Designing a minibinder against mitochondrial methylmalonyl-CoA epimerase

The target is mitochondrial methylmalonyl-CoA epimerase: MASFRSTLALVNSAKLSLSTRTMASHPLAGLLGKLNHVAIATPDLKKSSEFYKGLGAKVSEAVPQPEHGVYTVFVELPNSKIELLHPFGEKSPIQAFLNKNKDGGMHHICIEVRDIHEAVSAVKTKGIRTLGEKPKIGAHGKEVMFLHPKDCGGVLIELEQE

The starting binder is: SEEEEDEKLKRKMRKKGRKMLKEIRELRRKVKAVEEGSEESKKLEKELETVINLFRMLMAMFTLLFPGDAGAADELMAQLN

Computed backbone of the complex, before any changes:
């Protein structure tokens, strides 16, 4: 009994010590916030908006974002948002996404960070490429940085300043 | 076929990317030709930033849709600078 309990205490102490050290040394420790939104590209913004209204969600008006080549609609959820995207203009990069995915689909996820400049520096240190050298003002008026999907497990990730 | 549609889309995306790079180069020349800090310079710089951002996203979309051909997007991205 005493030997077994002493052994368990030692193992638990070692596990706690390793976990604490790993978290403390991680370059993004304490920077990651909530999932701000999941972006969904849609060929029919009105139809998609009406679907979420039919589920009882609060759905915003469509807003053109010419600098990003999209119209956006936000679907409010209790803990996050869905961002509906539809092409705006001839240079819209999501038109190609819709040409491949004719019914639409998940386009990117957005994770909030407490300090976008520290977060961008940290991801670059881990060898993750960014889409651009410095954060830019995104469609929501906050600084953002997209991460290269090749380096993120095939997912387009957006970091957004809280 | 899906393969034939994919190759056609890849060609269209690369062609669009090259066209945007040409537009970026032209906008850079126009920015240099006007007085720094002028209202025309600010308008051109905003337009330049917009086209650069759209180009980068187009290349990200290429990589997302065609991960086995990401090298083609990397080559075009290298020409941005």
């Amino acid at each position: 009994m005493a030997s077994f309990r002493s052994t368990l205490a030692l193992v638990n102490s070692a596990k706690l010590s390793l976990s604490t050290r790993t978290m403390a040394s991680h370059p993004l420790a304490g920077l990651l916030g909530k999932l701000n939104h999941v972006a969904i590209a849609t060929p029919d913004l009105k139809k998609s908006s009406e679907f979420y209204k039919g589920l009882g969600a609060k759905v915003s008006e469509a807003v053109p974002q010419p600098e990003h080549g999209v119209y956006t609609v936000f679907v409010e959820l209790p803990n996050s948002k869905i961002e509906l995207l539809h092409p705006f203009g001839e240079k819209s990069p999501i038109q190609a996404f819709l040409n491949k995915n004719k019914d639409g689909g998940m386009h990117h996820i957005c994770i909030e960070v407490r300090d976008i400049h520290e977060a961008v520096s940290a991801v670059k240190t881990k060898g993750i490429r960014t889409l651009g050298e410095k954060p830019k003002i995104g469609a929501h008026g906050k600084e953002v940085m997209f991460l290269h999907p090749k380096d993120c497990g095939g997912v387009l990730i957006e970091l957004e300043q809280e | 076929s899906e393969e034939e549609e994919d190759e056609k889309l890849k060609r269209k995306m690369r062609k669009k990317g090259r066209k945007m790079l040409k537009e970026i180069r032209e906008l850079r020349r126009k920015v240099k030709a006007v007085e720094e800090g002028s209202e025309e310079s600010k308008k051109l710089e905003k337009e330049l930033e917009t086209v650069i951002n759209l180009f980068r996203m187009l290349m990200a979309m290429f990589t997302l849709l065609f991960p086995g051909d990401a090298g083609a997007a990397d080559e075009l991205m290298a020409q941005l600078n």

All structures and binding effects described here come from computation, not from measurement.

1. What does E2Y/E5K, near the start of the binder's first helix, do to the design? Result: The variant ranks worse than the starting binder, which remains the reference, meaning the best design so far. Binder Glu2 and Glu5 lie just within reach of target Lys100 and Lys102, respectively. After the edits, Tyr2 has no lasting partner and Lys5 brings a positive charge close to target Lys102. Binder Leu64 also loses contact with target Phe97. Removing negative charge beside two lysines is a plausible cause, although the edits cannot be judged separately.

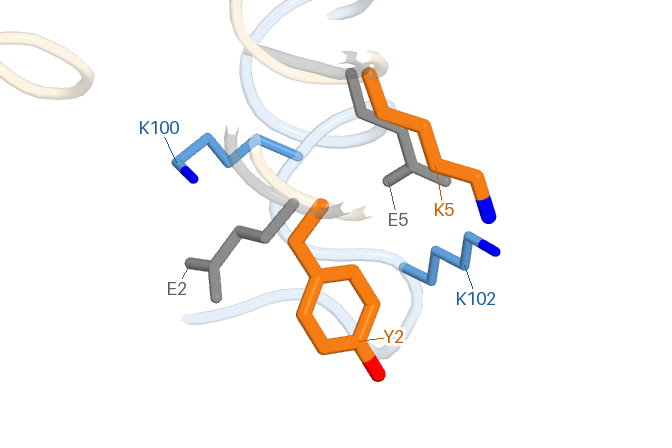
E2Y and E5K are shown with old side chains in gray, new ones in orange, and target Lys100 and Lys102 in blue. Here and below, any dashes link polar atoms that lie close in one sampled model; only those that persist from model to model count as bonds in the text.

2. How does D6N/L54V, with one edit in each of the first two helices, compare? Result: It is predicted to be strongly deleterious and is dropped. In the reference, binder Asp6 forms a salt bridge with target Lys100, and binder Leu54 rests against target His68, Lys91 and Pro93. The variant cannot be placed reliably on the target, so its contacts are unknown. Asparagine lacks the charge for a salt bridge and valine has less reach than leucine, so either edit could be responsible.

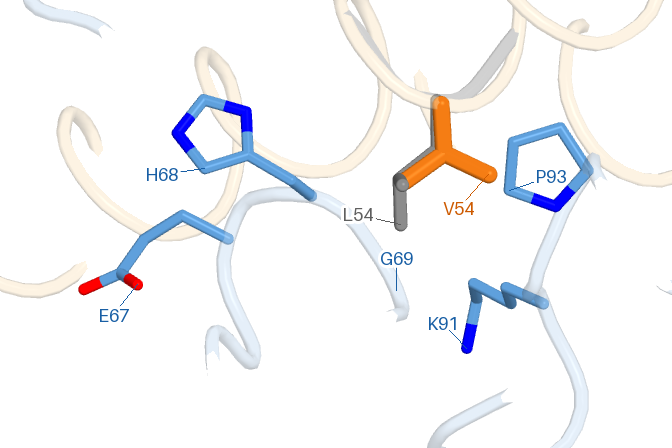
L54V is overlaid on the reference pose, with target Glu67, His68, Gly69, Lys91 and Pro93.

3. What happens with E2I/K12R, both in the first helix? Result: By the model, this variant is far less likely to bind, and the reference stands. Its position on the target is again uncertain. Binder Glu2 only grazes target Lys100 in the reference, and binder Lys12 has no regular partner, so the contacts do not explain such a large drop. Both variants that replace Glu2 do poorly, hinting that its charge matters, but each carries a second edit.

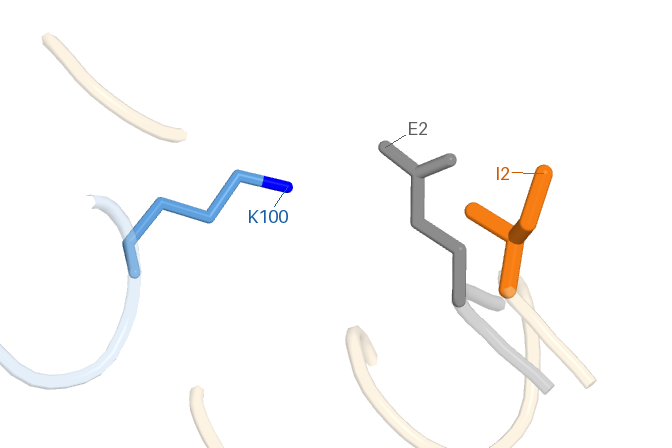
E2I is overlaid on the reference pose beside target Lys100.

4. What is the effect of A70S/M77W in the third helix? Result: The pair is predicted to be beneficial, and both edits enter the reference. Where binder Ala70 simply leans on target Lys150, Ser70 makes a hydrogen bond to it. Binder Met77 has no consistent contact, whereas the larger Trp77 reaches target Leu131. A polar partner for a lysine and a broad nonpolar ring against a leucine both make chemical sense, but this comparison cannot divide the credit.

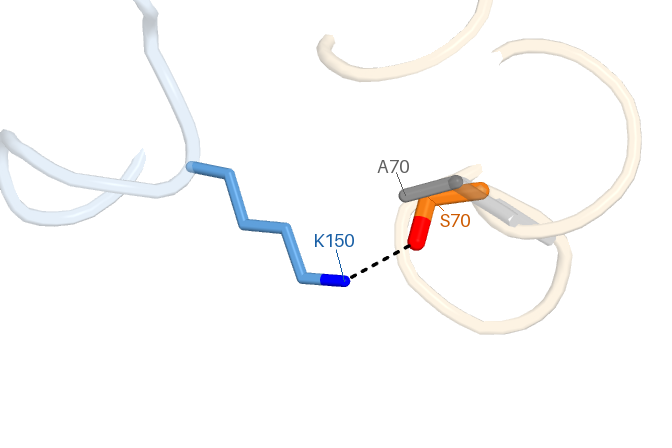
A70S is shown next to target Lys150.

5. How does the design respond to R56L in the second helix? Result: The edit is predicted to stabilize the complex and is carried forward. Binder Arg56 lies against target Leu131 and Gly132, with its positive charge near target Lys136. Leu56 keeps the Leu131 contact without that charge. Target Lys136 trades a salt bridge with binder Glu49 for a hydrogen bond with binder Asn53, and binder Trp77 gains contact with target His148. The benefit probably comes from relieving charge repulsion while keeping a nonpolar patch covered.

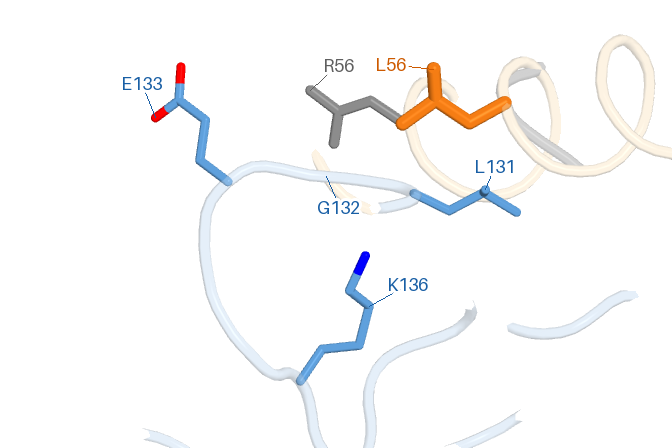
R56L is shown with target Leu131, Gly132, Glu133 and Lys136.

6. What does E35P do in the loop between the first two helices? Result: It is predicted to be neutral and is not kept. Neither glutamate nor proline at this position makes sustained contact with the target. Proline restricts the backbone, but the loop appears to accommodate it.

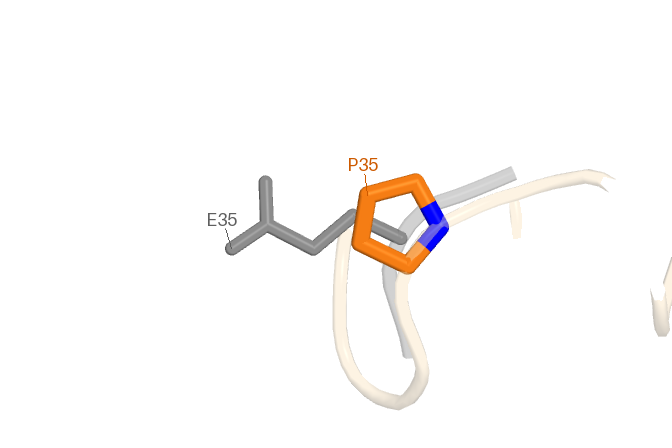
E35P is shown with no target residue near enough to draw.

7. Where does R14K/W77L, in the first and third helices, land? Result: It ranks about level with the reference, which is retained. Binder position 14 has no regular partner either way. Binder Leu77 only brushes target His148, while Trp77 covers both that residue and Leu131. Binder Met57 and Ala60 also lose target Leu131, and binder Leu64 shifts from target Phe97 to Leu156. New contacts, including a hydrogen bond from binder Asp74 to target His148, may compensate. Tryptophan itself seems dispensable here.

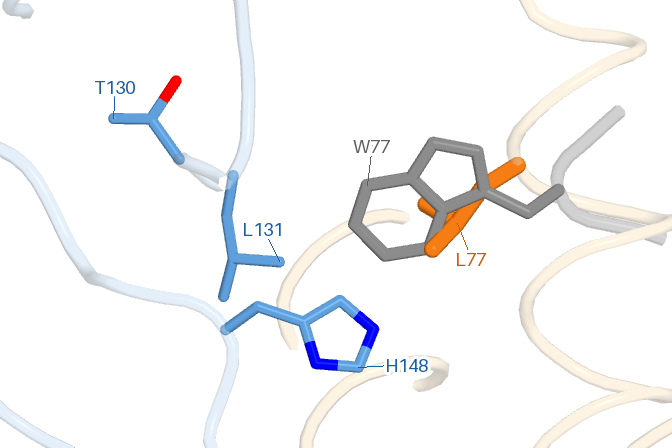
W77L is shown with target Thr130, Leu131 and His148.

8. What follows from S41G, early in the second helix? Result: The predicted stability of the complex is essentially unchanged, so the reference keeps Ser41. Neither residue engages the target. Glycine generally makes a helix less stable, but no such cost is apparent in this ranking.

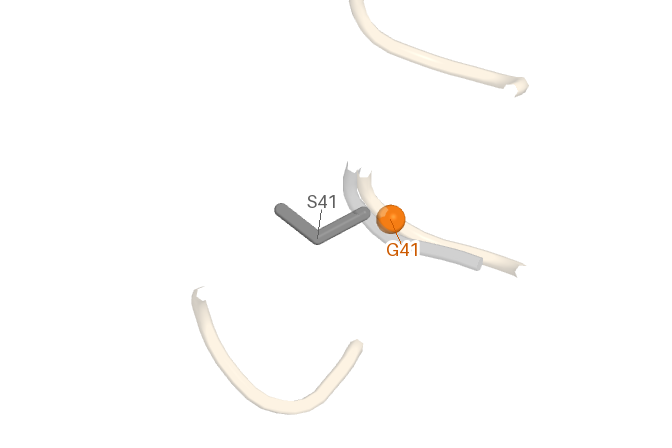
S41G is shown without any target residue in drawing range.

9. How does K16S in the first helix fare? Result: By the model, it is about as likely to bind as the reference, which stays. Binder Lys16 donates a hydrogen bond to the backbone of target Glu90 and lies alongside target Lys91. The short Ser16 does neither, and the hydrogen bond from binder Asn53 to target Lys136 also disappears. These interactions seem to add little, perhaps because water can satisfy the same polar groups.

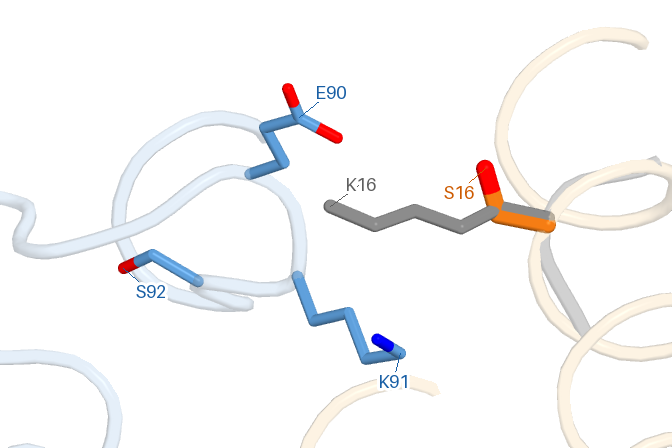
K16S is shown with target Glu90, Lys91 and Ser92.

10. What about L65E/D74H, in the second and third helices? Result: The variant is inferior by the score and is set aside. Binder Glu65 keeps the leucine's contacts with target Phe97 and Lys100 and adds a hydrogen bond to target Asn101. Binder His74, however, offers nothing in place of the salt bridge between Asp74 and target Arg129. Binder Met61 and Leu64 also lose touch with target Phe97. Either the missing charge pair or the looser packing could account for the decline.

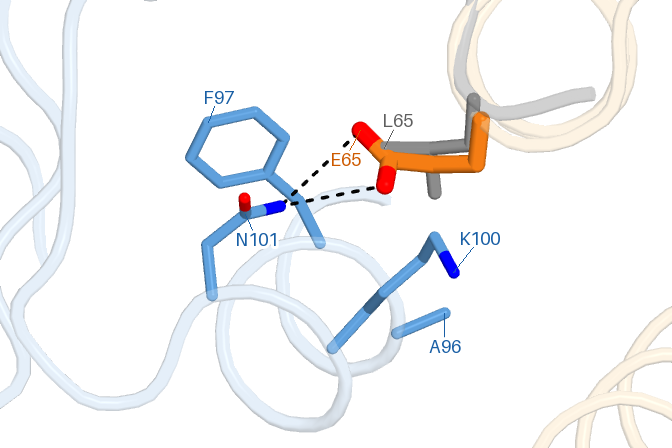
L65E is shown with target Ala96, Phe97, Lys100 and Asn101.

11. What comes of M61E/W77Y, also in the second and third helices? Result: Together the edits are predicted to be neutral, and neither is adopted. Binder Met61 touches target Pro93, Phe97 and His107. Glu61 exchanges the Phe97 contact for target Ile94 and forms a hydrogen bond with His107. Binder Tyr77 holds neither of the tryptophan's contacts, and binder Met57 loses target Leu131 and Leu156. The hydrogen bond may offset the reduced packing, though the separate effects are unknown.

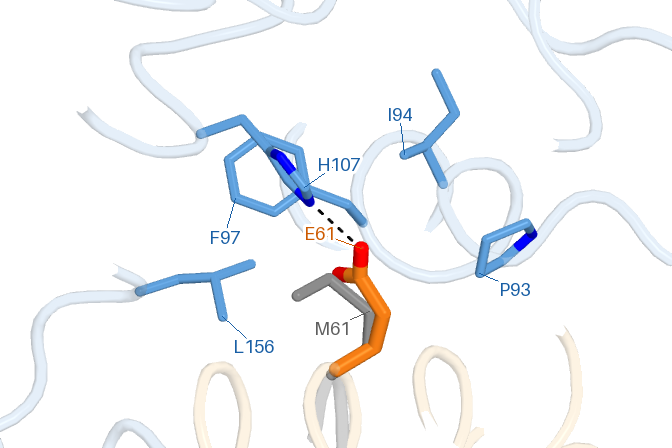
M61E is shown with target Pro93, Ile94, Phe97, His107 and Leu156.

12. What does L65E do on its own? Result: It ranks about the same as the reference, so Leu65 stays. Binder Glu65 again contacts target Phe97 and Lys100 and bonds to target Asn101. Its methylene groups may stand in for part of the leucine while its charged tip finds polar neighbors. The decline in variant 10 therefore points to D74H, alone or in combination with L65E, and suggests that the salt bridge to target Arg129 is useful.

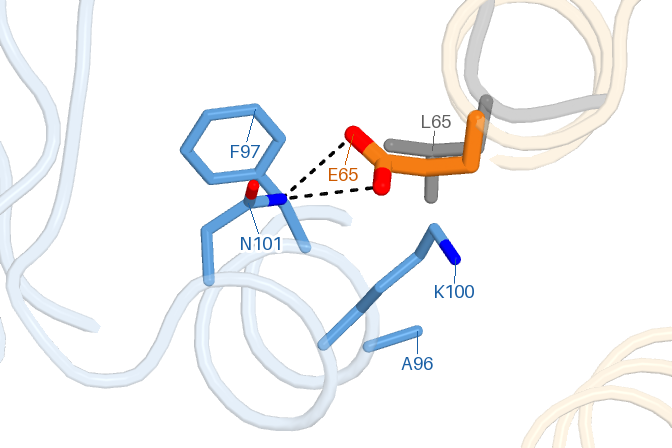
The single edit L65E is shown among target Ala96, Phe97, Lys100 and Asn101.

13. How does M57L, within the second helix, affect the complex? Result: It is predicted to destabilize the complex greatly and is rejected. Binder Met57 spans target Pro93, Leu131, Phe146 and Leu156, whereas Leu57 reaches only Pro93 and Phe146. Both side chains are nonpolar, but methionine is longer, unbranched and more flexible. Lost contacts cannot be the whole explanation, since variant 11 loses the same ones at no net cost. Leucine's branched shape may simply fit this site poorly.

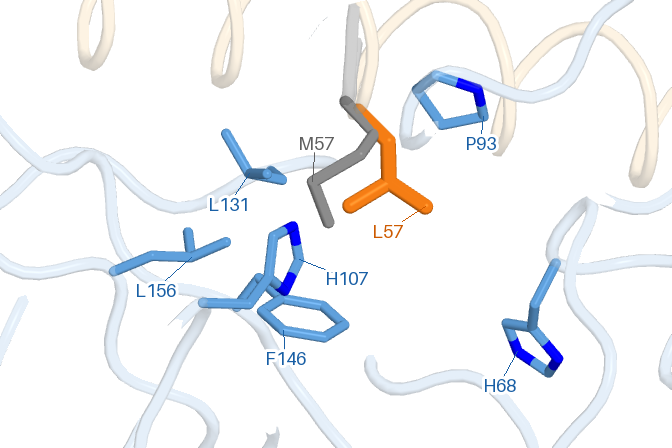
M57L is shown with target His68, Pro93, His107, Leu131, Phe146 and Leu156.

14. Where does K16N/L56F, in the first and second helices, stand? Result: It ranks worse, leaving the reference in place. Binder Asn16 gives up the lysine's contacts with target Glu90 and Lys91, while binder Phe56 keeps target Leu131 and adds Gly132. Because K16S loses the same contacts without penalty, the bulky ring at position 56 is the likelier cause, though it is not tested alone. Touching more of the target does not guarantee a better fit.

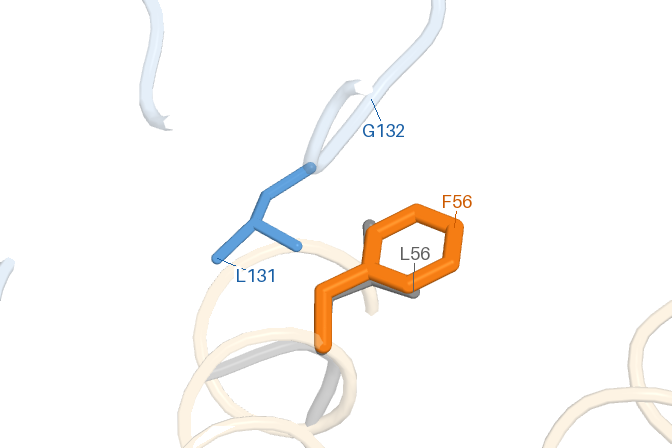
L56F is shown beside target Leu131 and Gly132.

15. What is the outcome of K16Q in the first helix? Result: The variant is comparable by the score, and the reference keeps Lys16. Binder Gln16 only skims target Glu90 and Lys91, without the backbone hydrogen bond. As with serine, this suggests that the design depends little on the lysine's charge or reach.

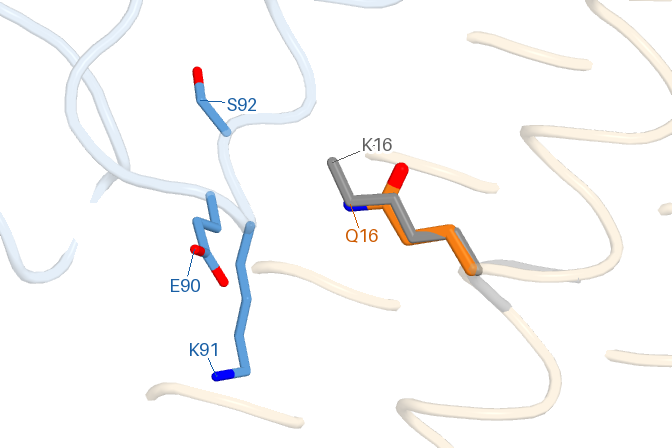
K16Q is shown near target Glu90, Lys91 and Ser92.

16. What difference does L9I make in the first helix? Result: The edit is predicted to be neutral and is not carried forward. Binder Leu9 sits against target Ala96, Asn99 and Lys100, and Ile9 keeps the latter two. Binder Glu5 gains a salt bridge with target Lys102, while binder Met61 exchanges target Pro93 for Leu156. This site appears to accept either branching pattern.

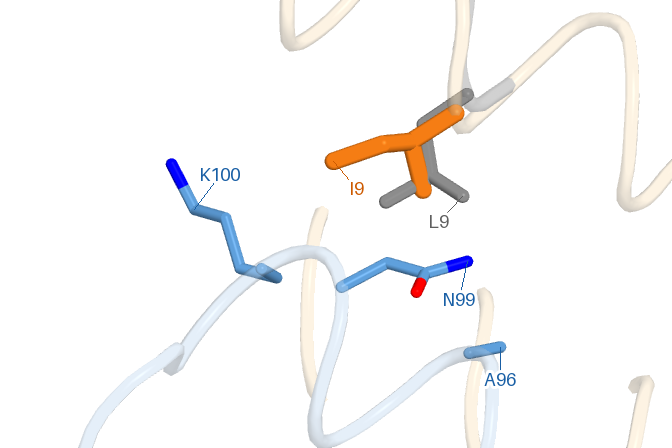
L9I is shown with target Ala96, Asn99 and Lys100.

The best design overall carries R56L/A70S/M77W. It ranks far better than the starting binder, and its interface is predicted with confidence.

Its sequence is: SEEEEDEKLKRKMRKKGRKMLKEIRELRRKVKAVEEGSEESKKLEKELETVINLFLMLMAMFTLLFPGDSGAADELWAQLN

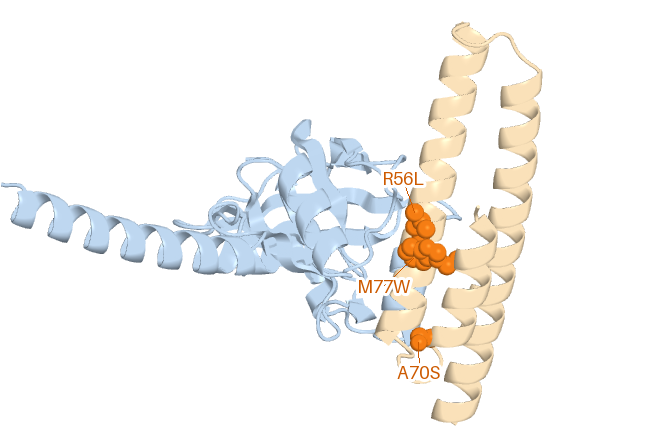
The final complex shows the target in pale blue and the binder in pale orange, with side chains that differ from the start as orange spheres.

For this target, the predictions favor a largely nonpolar face on the binder's second helix. Binder Leu54, Met57, Leu58 and Met61 gather around target Pro93, while binder Leu64 and Leu65 meet target Phe97. The clearest preferences are a flexible methionine at position 57 and an uncharged, medium-sized leucine at position 56, against target Leu131. Position 65 tolerates glutamate, as does position 61 when paired with W77Y.

Around that core, the predictions favor partners for the target's positive charges. In the best design, binder Glu2 and Asp6 pair with target Lys100, binder Glu23 with target Lys91, and binder Asp74 with target Arg129, although none of these acids is tested alone. Binder Ser70, bonded to target Lys150, and binder Trp77, over target Leu131 and His148, are favored as a pair, with some latitude at position 77. Binder positions 9, 16, 35 and 41 accept the single edits tried without improving.

The predictions argue against leucine at binder position 57, arginine and probably phenylalanine at position 56, and, more tentatively, shortening Leu54 or removing the acidic residues that face target Lys100, Lys102 and Arg129.